# Mutating an antibody Fv against DNA polymerase V

The target is DNA polymerase V, of which this chain may be a single domain.

Target sequence: MPRTADIYAAFVAAIQLNPKGYRYLSTDSFIEKLREFNWHYTREDANAWIERYQKDFADKTTDGSDNRYWILCNMGRVQ

Starting antibody Fv: VH: EVQLQQSGPELVKPGASVKVSCKASGYTFTDYNIYWVKQNHGESLEWIAYISARSGETFYNQKFQGKATVTLDKSSSTAFMHLNSLTSEDSAVYYCARLTLVYSFWGQGTLVTVSA VL: QAVVTQESALTTSPGETVTLTCRSSTGAEEGLRFANWVQEKPDHLFSGLIGVNGRRSPGVPARFSGSLTGDKAVLTITGAQTEDEAIYFCALRFPSTRVFGGGTKLTVL

In silico complex, binder last:
């Protein structure tokens, strides 16, 4: 039976590193990893989960798609 | 507007089968899952099953395994639930719903009455 | 498995603030984090109200708000109105399923 910890594990497994050193993922890659853990998220589910629990990832999507492009951005800026 | 339009009420005899339809509109059908819910006597709700409109994959509450079969037709944006071997315990209102973590949209319900 | 418990009935008056609660009998923390609230009006008219992150469904009045407090999901109606008389269900999301509460009948007198 899938667990909440498996959602985080799927998220981590979806993270990629590009040659310039940015950590990134797409919404659909997260969904694909979630299916491997028997979690069946829609894009709306996945995006809401990322917004809730992964606040250091910023939505850098340029085409208005719900298959969002998420990039790990500057941590902990004080304002 | 997201809408889920269900087929009309059914009056059937014990042992018969019924197929409830759920026509979706106002959104991209293949982007969401369709859930089926039974409203029991005393107004309690039970999840029956869901189907991914994207993949066609189905998932059932174990209690309804063998009782319910859910399907869909992408070209008509319609989901279906078939109930077999009906008894009086199956008399209820049945809903289709588009559920996510964020929003829920519900059909108007389909009354199924099993009467001898 | 999990039993989701809600108050069976509550009575309030127009203008009052009322809170409805939702808890899991098994203590499954995952379900409470993903609680959804649904309104049933006569005859069997279901409308989504509140989802995760406090997201109100389109058209839901601002007097409806949702929160998570300790071992409970909470629906608050700030300034109840007579049209808020309805049955309110919470649904807890577990892996691959949803479990519904028994519903709270709210009377506004």
């Amino acid at each position: 039976m899938p667990r909440t910890a498996d959602i985080y594990a799927a998220f981590v497994a979806a993270i990629q590193l590009n040659p310039k050193g940015y950590r990134y993922l797409s919404t659909d890659s997260f969904i694909e990893k979630l299916r491997e853990f028997n979690w069946h998220y829609t894009r709306e589910d996945a995006n809401a989960w990322i917004e809730r629990y992964q606040k250091d990832f910023a939505d850098k999507t340029t085409d208005g798609s719900d298959n969002r492009y998420w990039i790990l951005c500057n941590m902990g800026r004080v304002q | 507007e997201v809408q889920l339009q269900q087929s009309g009420p059914e009056l059937v005899k014990p042992g018969a089968s019924v197929k409830v339809s759920c026509k979706a509109s106002g959104y991209t059908f293949t982007d969401y899952n369709i859930y089926w819910v039974k409203q029991n006597h005393g107004e309690s709700l039970e999840w029956i099953a869901y189907i991914s409109a994207r993949s066609g994959e189905t998932f059932y509450n174990q209690k309804f395994q063998g009782k319910a079969t859910v399907t869909l037709d992408k070209s008509s944006s319609t989901a279906f639930m078939h109930l077999n071997s009906l008894t009086s315990e199956d008399s209820a209102v049945y809903y289709c719903a588009r559920l996510t973590l964020v929003y829920s949209f519900w059909g108007q319900g389909t009354l199924v009455t099993v009467s001898a | 498995q999990a039993v989701v418990t809600q108050e069976s009935a509550l009575t309030t008056s127009p203008g009052e603030t009322v809170t409805l609660t939702c808890r899991s009998s098994t203590g499954a923390e995952e379900g409470l984090r993903f609680a959804n609230w649904v309104q049933e009006k006569p005859d069997h008219l279901f409308s989504g109200l509140i989802g995760v992150n406090g997201r109100r469904s389109p058209g839901v009045p601002a007097r409806f708000s949702g929160s998570l407090t300790g071992d409970k999901a909470v629906l608050t109606i700030t300034g109840a109105q007579t049209e808020d008389e309805a049955i309110y269900f919470c649904a807890l999301r577990f892996p691959s399923t949803r479990v519904f509460g028994g519903g709270t009948k709210l009377t506004v007198l």

Numbering runs sequentially along each chain. The target site combines the N-terminal stretch, a loop from Asn38 to Thr42, and a helix carrying acidic Glu44 and Asp45, then Trp49, Arg52 and Tyr53. All structures and binding outcomes here are computed, not measured. Each mutant is built from and compared with the incumbent, the best design so far.

## Heavy-chain F59L, V102T; light-chain V52I, S96D

Predicted binding is diminished by heavy-chain F59L and V102T with light-chain V52I and S96D. Originally, heavy-chain Phe59 rests on target His40 and Val102 on target Glu44, while both light-chain residues only graze the target. Losing an aromatic ring and a nonpolar contact may matter, but the mutant has no reliable pose to inspect.

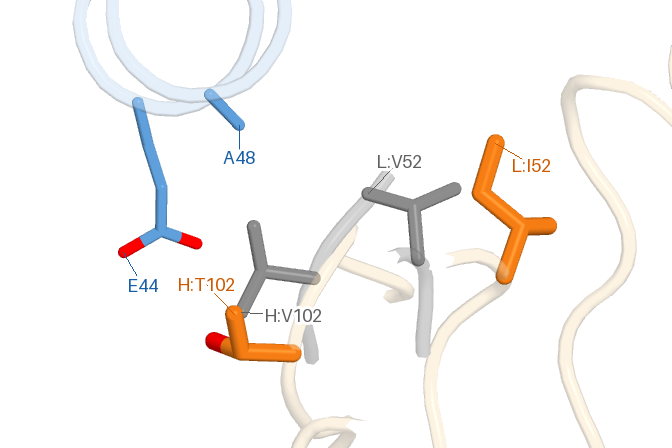
Heavy-chain V102T and light-chain V52I, overlaid on the earlier pose, with old side chains gray, new ones orange and target Glu44 and Ala48 blue. Throughout, dashed lines are the polar contacts of just the one model drawn; the text goes by what most predictions agree on, which may be fewer bonds.

## Heavy-chain F59N, T100I, Y103F; light-chain E30S

With heavy-chain F59N, T100I and Y103F plus light-chain E30S, modelled binding deteriorates. Heavy-chain Thr100 hydrogen-bonds to target Glu44, which isoleucine's side chain cannot do. The other mutations alter contacts with target His40, Glu44 and Thr4. The complex does not settle, so the cause stays open.

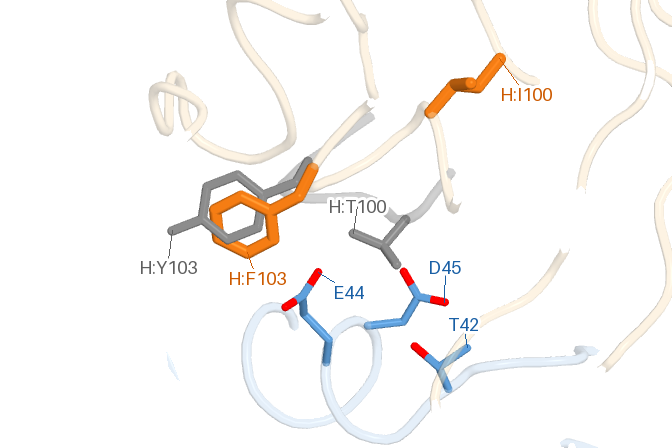
Heavy-chain T100I and Y103F, overlaid on the earlier pose, with target Thr42, Glu44 and Asp45.

## Heavy-chain L101Y; light-chain R33L

In the heavy-chain L101Y, light-chain R33L mutant, predicted recognition is poorer. Heavy-chain Leu101 lies against target Asp45 and hydrogen-bonds to it through the backbone; light-chain Arg33 only brushes target Tyr53. Tyrosine may be too bulky here, though no dependable pose shows this.

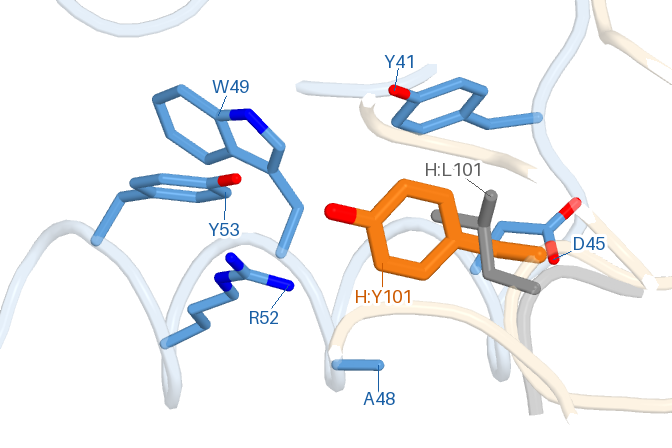
Heavy-chain L101Y with target Tyr41, Asp45 and Trp49.

## Heavy-chain N33I, Y103F; light-chain E30I

All told, heavy-chain N33I and Y103F with light-chain E30I are expected to weaken binding. Each strips a polar group: from beside target His40 and Thr42, from beside Glu44, and from a hydrogen bond with Thr4, respectively. These polar surroundings may suit greasier residues poorly, but the mutant's placement is uncertain.

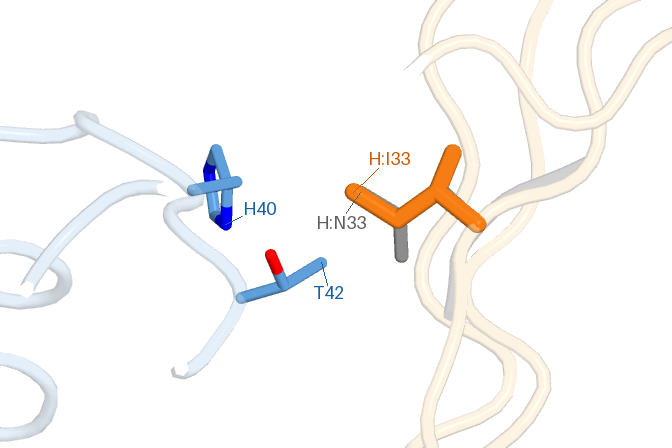
Heavy-chain N33I, overlaid on the earlier pose, with target His40 and Thr42.

## Heavy-chain L101F, Y103W; light-chain E30I, P95R

Heavy-chain L101F and Y103W with light-chain E30I and P95R diminish computed binding, again without a trustworthy pose. Larger rings replace the residues against target Asp45 and Glu44. Light-chain Pro95, which sits on target Arg3 and Trp39, becomes a long cation. Crowding and repulsion are both plausible.

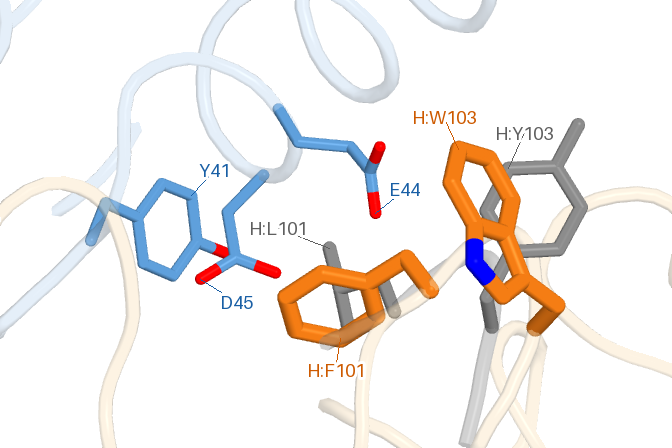
Heavy-chain L101F and Y103W, overlaid on the earlier pose, with target Tyr41, Glu44 and Asp45.

## Heavy-chain N33H, Y50F; light-chain E30D

With heavy-chain N33H and Y50F plus light-chain E30D, predicted binding improves, giving a new incumbent. Where asparagine hardly reached, heavy-chain His33 hydrogen-bonds to the backbone of target His40 and leans on Thr42. Heavy-chain Phe50 keeps its ring against His40 without the hydroxyl. The shorter light-chain Asp30 gives up the bond to target Thr4, while light-chain Asn53 gains one to target Arg52. The histidine is a likely contributor, though it is not tested alone.

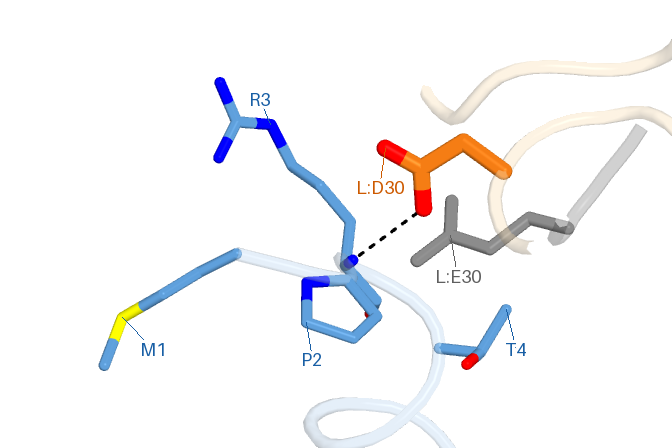
Light-chain E30D with target Met1, Pro2, Arg3 and Thr4.

## Light-chain R33D, N53P

In the light-chain R33D, N53P mutant, modelled recognition is better, and both mutations carry forward. Light-chain Asp33 contacts and hydrogen-bonds to target Tyr53, which arginine scarcely met; a carboxylate is a good acceptor for a tyrosine hydroxyl. Light-chain Pro53 forfeits the bond to target Arg52, but light-chain Ser96 gains one to target His40. The gains apparently outweigh the loss.

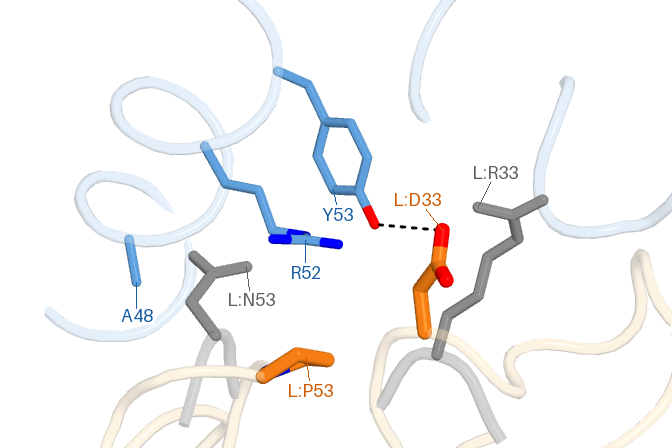
Light-chain R33D and N53P with target Ala48, Arg52 and Tyr53.

## Heavy-chain L101N; light-chain G31T, F94V, S96N

Overall, heavy-chain L101N with light-chain G31T, F94V and S96N is predicted to bind about as well, so the incumbent stays. Heavy-chain Asn101, close to leucine in size, loses contact with target Tyr41 but adds a hydrogen bond to the Asp45 backbone. Light-chain Thr31 settles against target Thr4, Val94 still skims target Trp39, and Asn96 keeps the backbone pairing with target Asn38. Heavy-chain Tyr32 loses its bond to target Glu44. The changes seem to cancel.

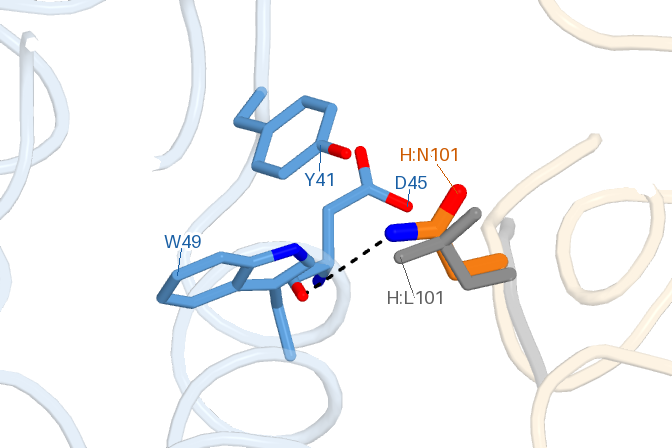
Heavy-chain L101N with target Tyr41, Asp45 and Trp49.

## Light-chain F34L, F94L, P95G, R98L

Light-chain F34L, F94L, P95G and R98L greatly enhance predicted binding, and this mutant becomes the incumbent. Light-chain Leu34 keeps target Tyr53 but leaves Trp49. Light-chain Leu94 and Gly95 only skim the region around target Pro2 and Trp39, Leu98 has no lasting contact, and Ser96 loses its bond to target His40. The contacts do not explain the gain; smaller residues and a flexible glycine may let the loops seat more easily.

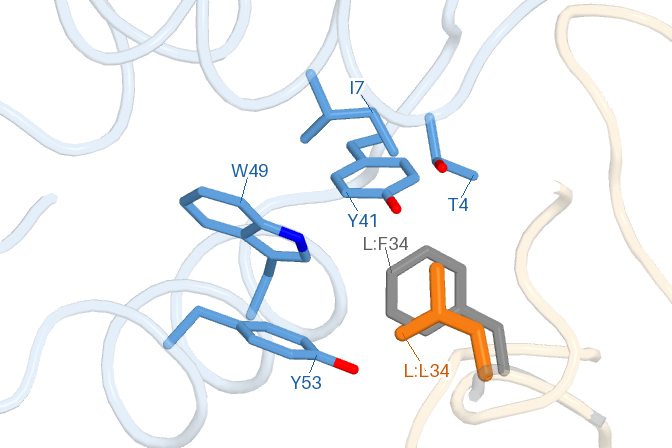
Light-chain F34L with target Tyr41, Trp49 and Tyr53.

## Heavy-chain Y32K, F50L, T100A

With heavy-chain Y32K, F50L and T100A, computed binding deteriorates sharply. Heavy-chain Tyr32 and Thr100 both hydrogen-bond to target Glu44 in the incumbent. Neither replacement does, and the lysine forms no salt bridge despite its charge. Heavy-chain Leu50 falls away from target His40, and heavy-chain His33 loses its bond there. Two anchors appear to loosen together.

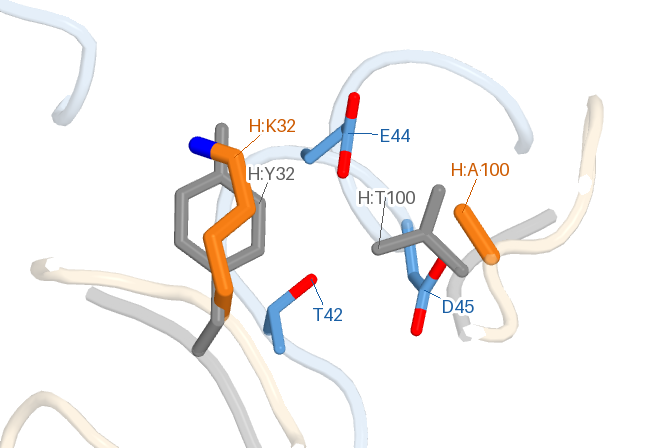
Heavy-chain Y32K and T100A with target Thr42, Glu44 and Asp45.

## Heavy-chain H33Q, L101K; light-chain L34K

In the mutant with heavy-chain H33Q and L101K and light-chain L34K, predicted recognition is far poorer, with no credible pose. The histidine that grips the target His40 backbone is gone, and lysines replace leucines lying on target Tyr41 and Tyr53. Burying charges against those rings could be costly, even with target Asp45 nearby.

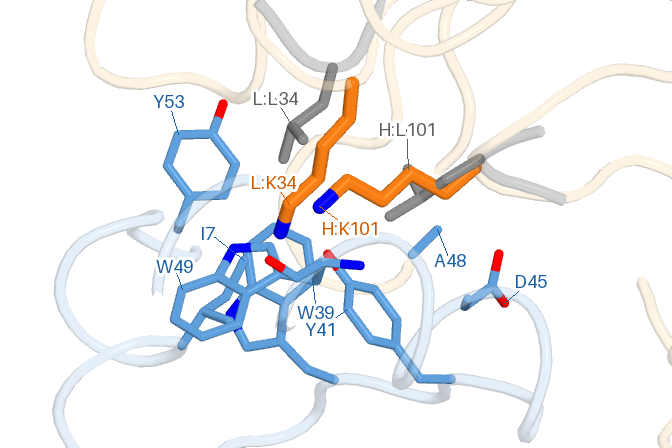
Heavy-chain L101K and light-chain L34K, overlaid on the earlier pose, with target Tyr41, Asp45, Trp49 and Tyr53.

## Heavy-chain T100S; light-chain R93Q, G95D, T97Q

Taken together, heavy-chain T100S and light-chain R93Q, G95D and T97Q are expected to weaken binding greatly. Neutral light-chain Gln93 loses arginine's salt bridge with target Asp45, a likely cause. Heavy-chain Ser100 keeps the bond to target Glu44 but not the packing. Light-chain Asp95 presses on target Pro2, Asn38 and Trp39, and position 97 stays out of steady contact.

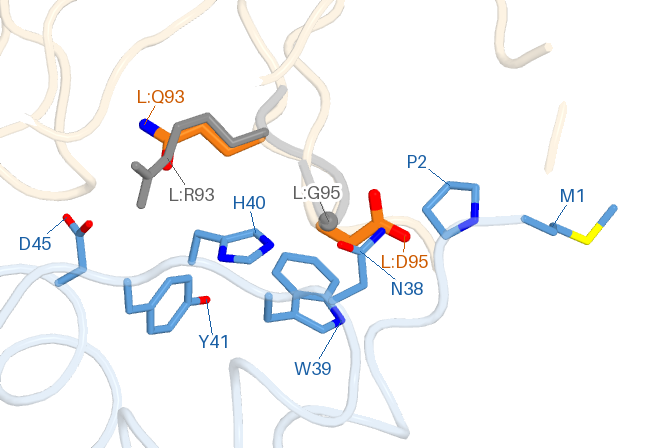
Light-chain G95D and R93Q with target Pro2, Asn38, Trp39 and Asp45.

## Heavy-chain F59I; light-chain G95L

Heavy-chain F59I with light-chain G95L strongly diminishes modelled binding. Heavy-chain Ile59 still contacts target His40, though without a ring. Light-chain Leu95 meets target Pro2, and neighboring Ser96 loses its backbone pairing with target Asn38. A side chain at 95 may push this loop out of register.

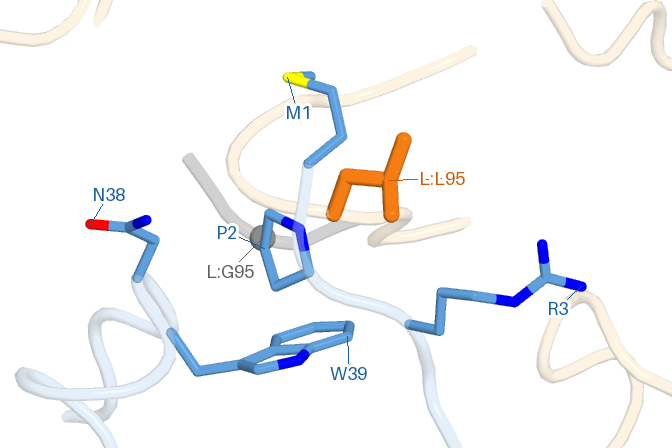
Light-chain G95L with target Pro2, Asn38 and Trp39.

## Heavy-chain Y32H, F59T; light-chain P53Y, S96L

With heavy-chain Y32H and F59T plus light-chain P53Y and S96L, predicted binding deteriorates steeply. In the incumbent these positions touch target Glu44, His40, Arg52 and Asn38, respectively. Shrinking two aromatics while enlarging two small residues may spoil the fit, but no convincing pose emerges to say where.

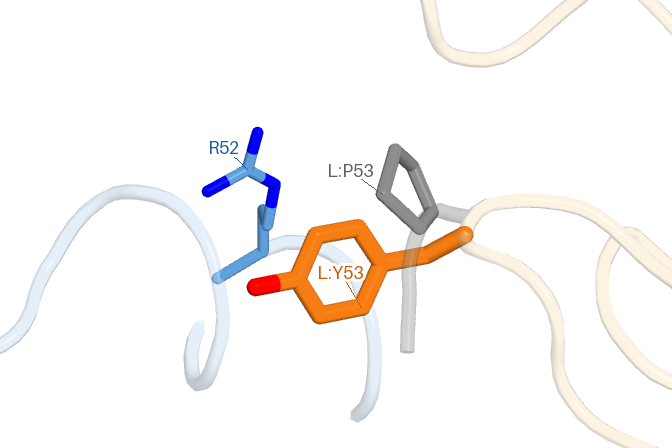
Light-chain P53Y with target Arg52.

## Heavy-chain F50L; light-chain P53N, R93H

In the mutant with heavy-chain F50L and light-chain P53N and R93H, computed recognition is much poorer. Light-chain Asn53 keeps contact with target Arg52 and regains a bond to the Ala48 backbone. However, heavy-chain Leu50 again misses target His40, and light-chain His93, shorter and mostly uncharged, forms no bridge to target Asp45. Light-chain contacts with target Tyr53 and Asn38 also lapse. One added bond seems too little compensation.

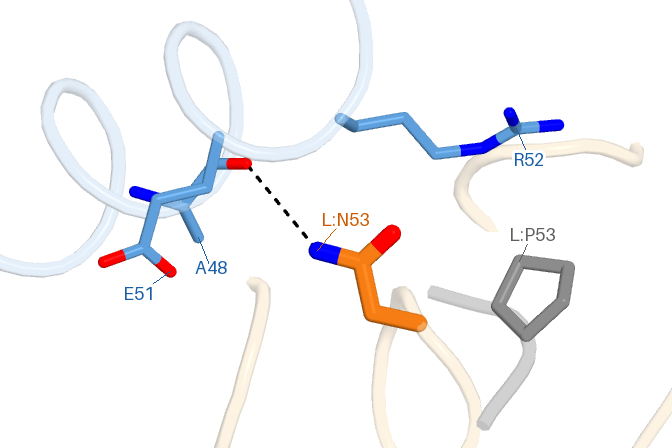
Light-chain P53N with target Ala48, Glu51 and Arg52.

## Heavy-chain R54V, R98F, Y103R; light-chain D33T

All told, heavy-chain R54V, R98F and Y103R with light-chain D33T are predicted to bind far more weakly. Heavy-chain Val54 removes a positive charge near target Arg43, Arg103 makes a salt bridge with target Glu44, and Phe98 remains marginal. Yet heavy-chain Tyr32 loses Glu44, perhaps displaced by the arginine, and light-chain Thr33 and Leu34 lose their hold on target Tyr53. Better charge pairing apparently cannot offset these losses.

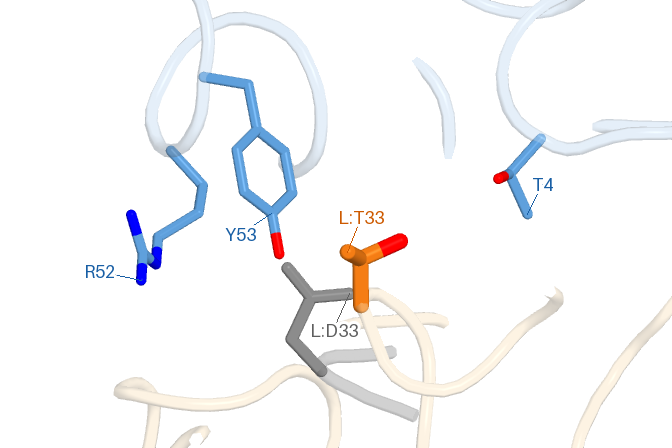
Light-chain D33T with target Thr4, Arg52 and Tyr53.

## Heavy-chain D31G; light-chain L94Y

Heavy-chain D31G with light-chain L94Y preserves predicted binding, and the incumbent stays. Before and after, heavy-chain position 31 only brushes target Thr42, and light-chain position 94 target Pro2 and Trp39. Both look tolerant, and losing the backbone bond between light-chain Glu29 and target Thr4 has no evident cost.

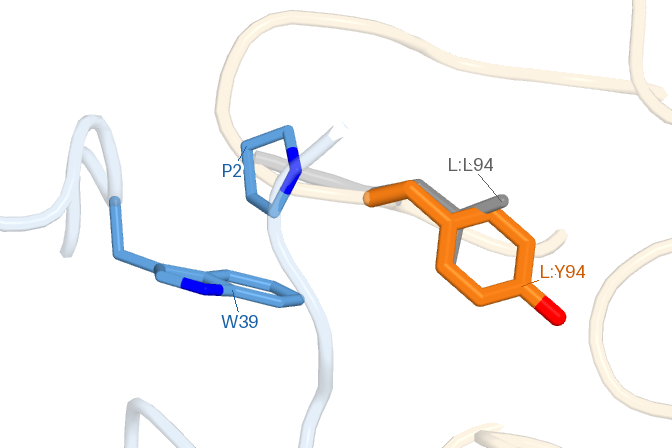
Light-chain L94Y with target Pro2 and Trp39.

## The best design and what the target favors

The best design carries heavy-chain N33H and Y50F and light-chain E30D, R33D, F34L, N53P, F94L, P95G and R98L. It is predicted to bind far better than the start, with a confidently modelled interface.

Its sequence: VH: EVQLQQSGPELVKPGASVKVSCKASGYTFTDYHIYWVKQNHGESLEWIAFISARSGETFYNQKFQGKATVTLDKSSSTAFMHLNSLTSEDSAVYYCARLTLVYSFWGQGTLVTVSA VL: QAVVTQESALTTSPGETVTLTCRSSTGAEDGLDLANWVQEKPDHLFSGLIGVPGRRSPGVPARFSGSLTGDKAVLTITGAQTEDEAIYFCALRLGSTLVFGGGTKLTVL

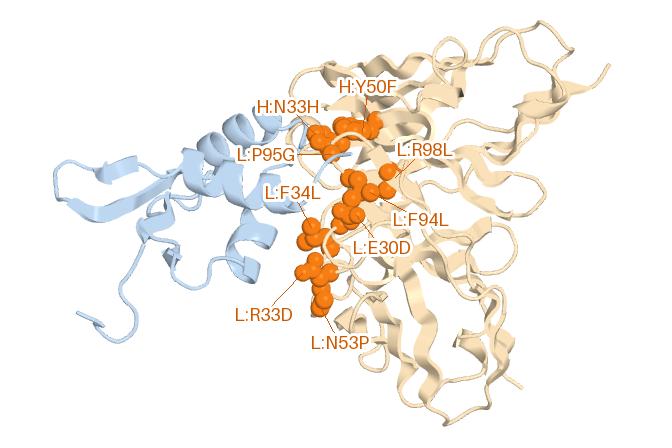
The final complex, target pale blue and binder pale orange, with side chains that differ from the start as orange spheres.

Because mutations arrive in groups, each position's role is an inference. At the target's acidic pair, the predictions favor hydroxyl donors for Glu44, from heavy-chain Tyr32 and Thr100, and light-chain Arg93 for Asp45. Heavy-chain 101, also against Asp45, suits a medium, uncharged residue such as leucine or asparagine.

Around target His40, they favor aromatic rings at heavy-chain 50 and 59 and histidine at heavy-chain 33. Target Tyr53 is served by an acceptor, light-chain Asp33, beside nonpolar Leu34, and target Arg52 by compact light-chain Val52 and Pro53. Glycine at light-chain 95 appears to help position 96 pair with the backbone of target Asn38.

The predictions disfavor rings or lysine at heavy-chain 101, bulk at light-chain 95, loss of the Asp45 salt bridge, and trading established hydrogen bonds for charges that merely look complementary.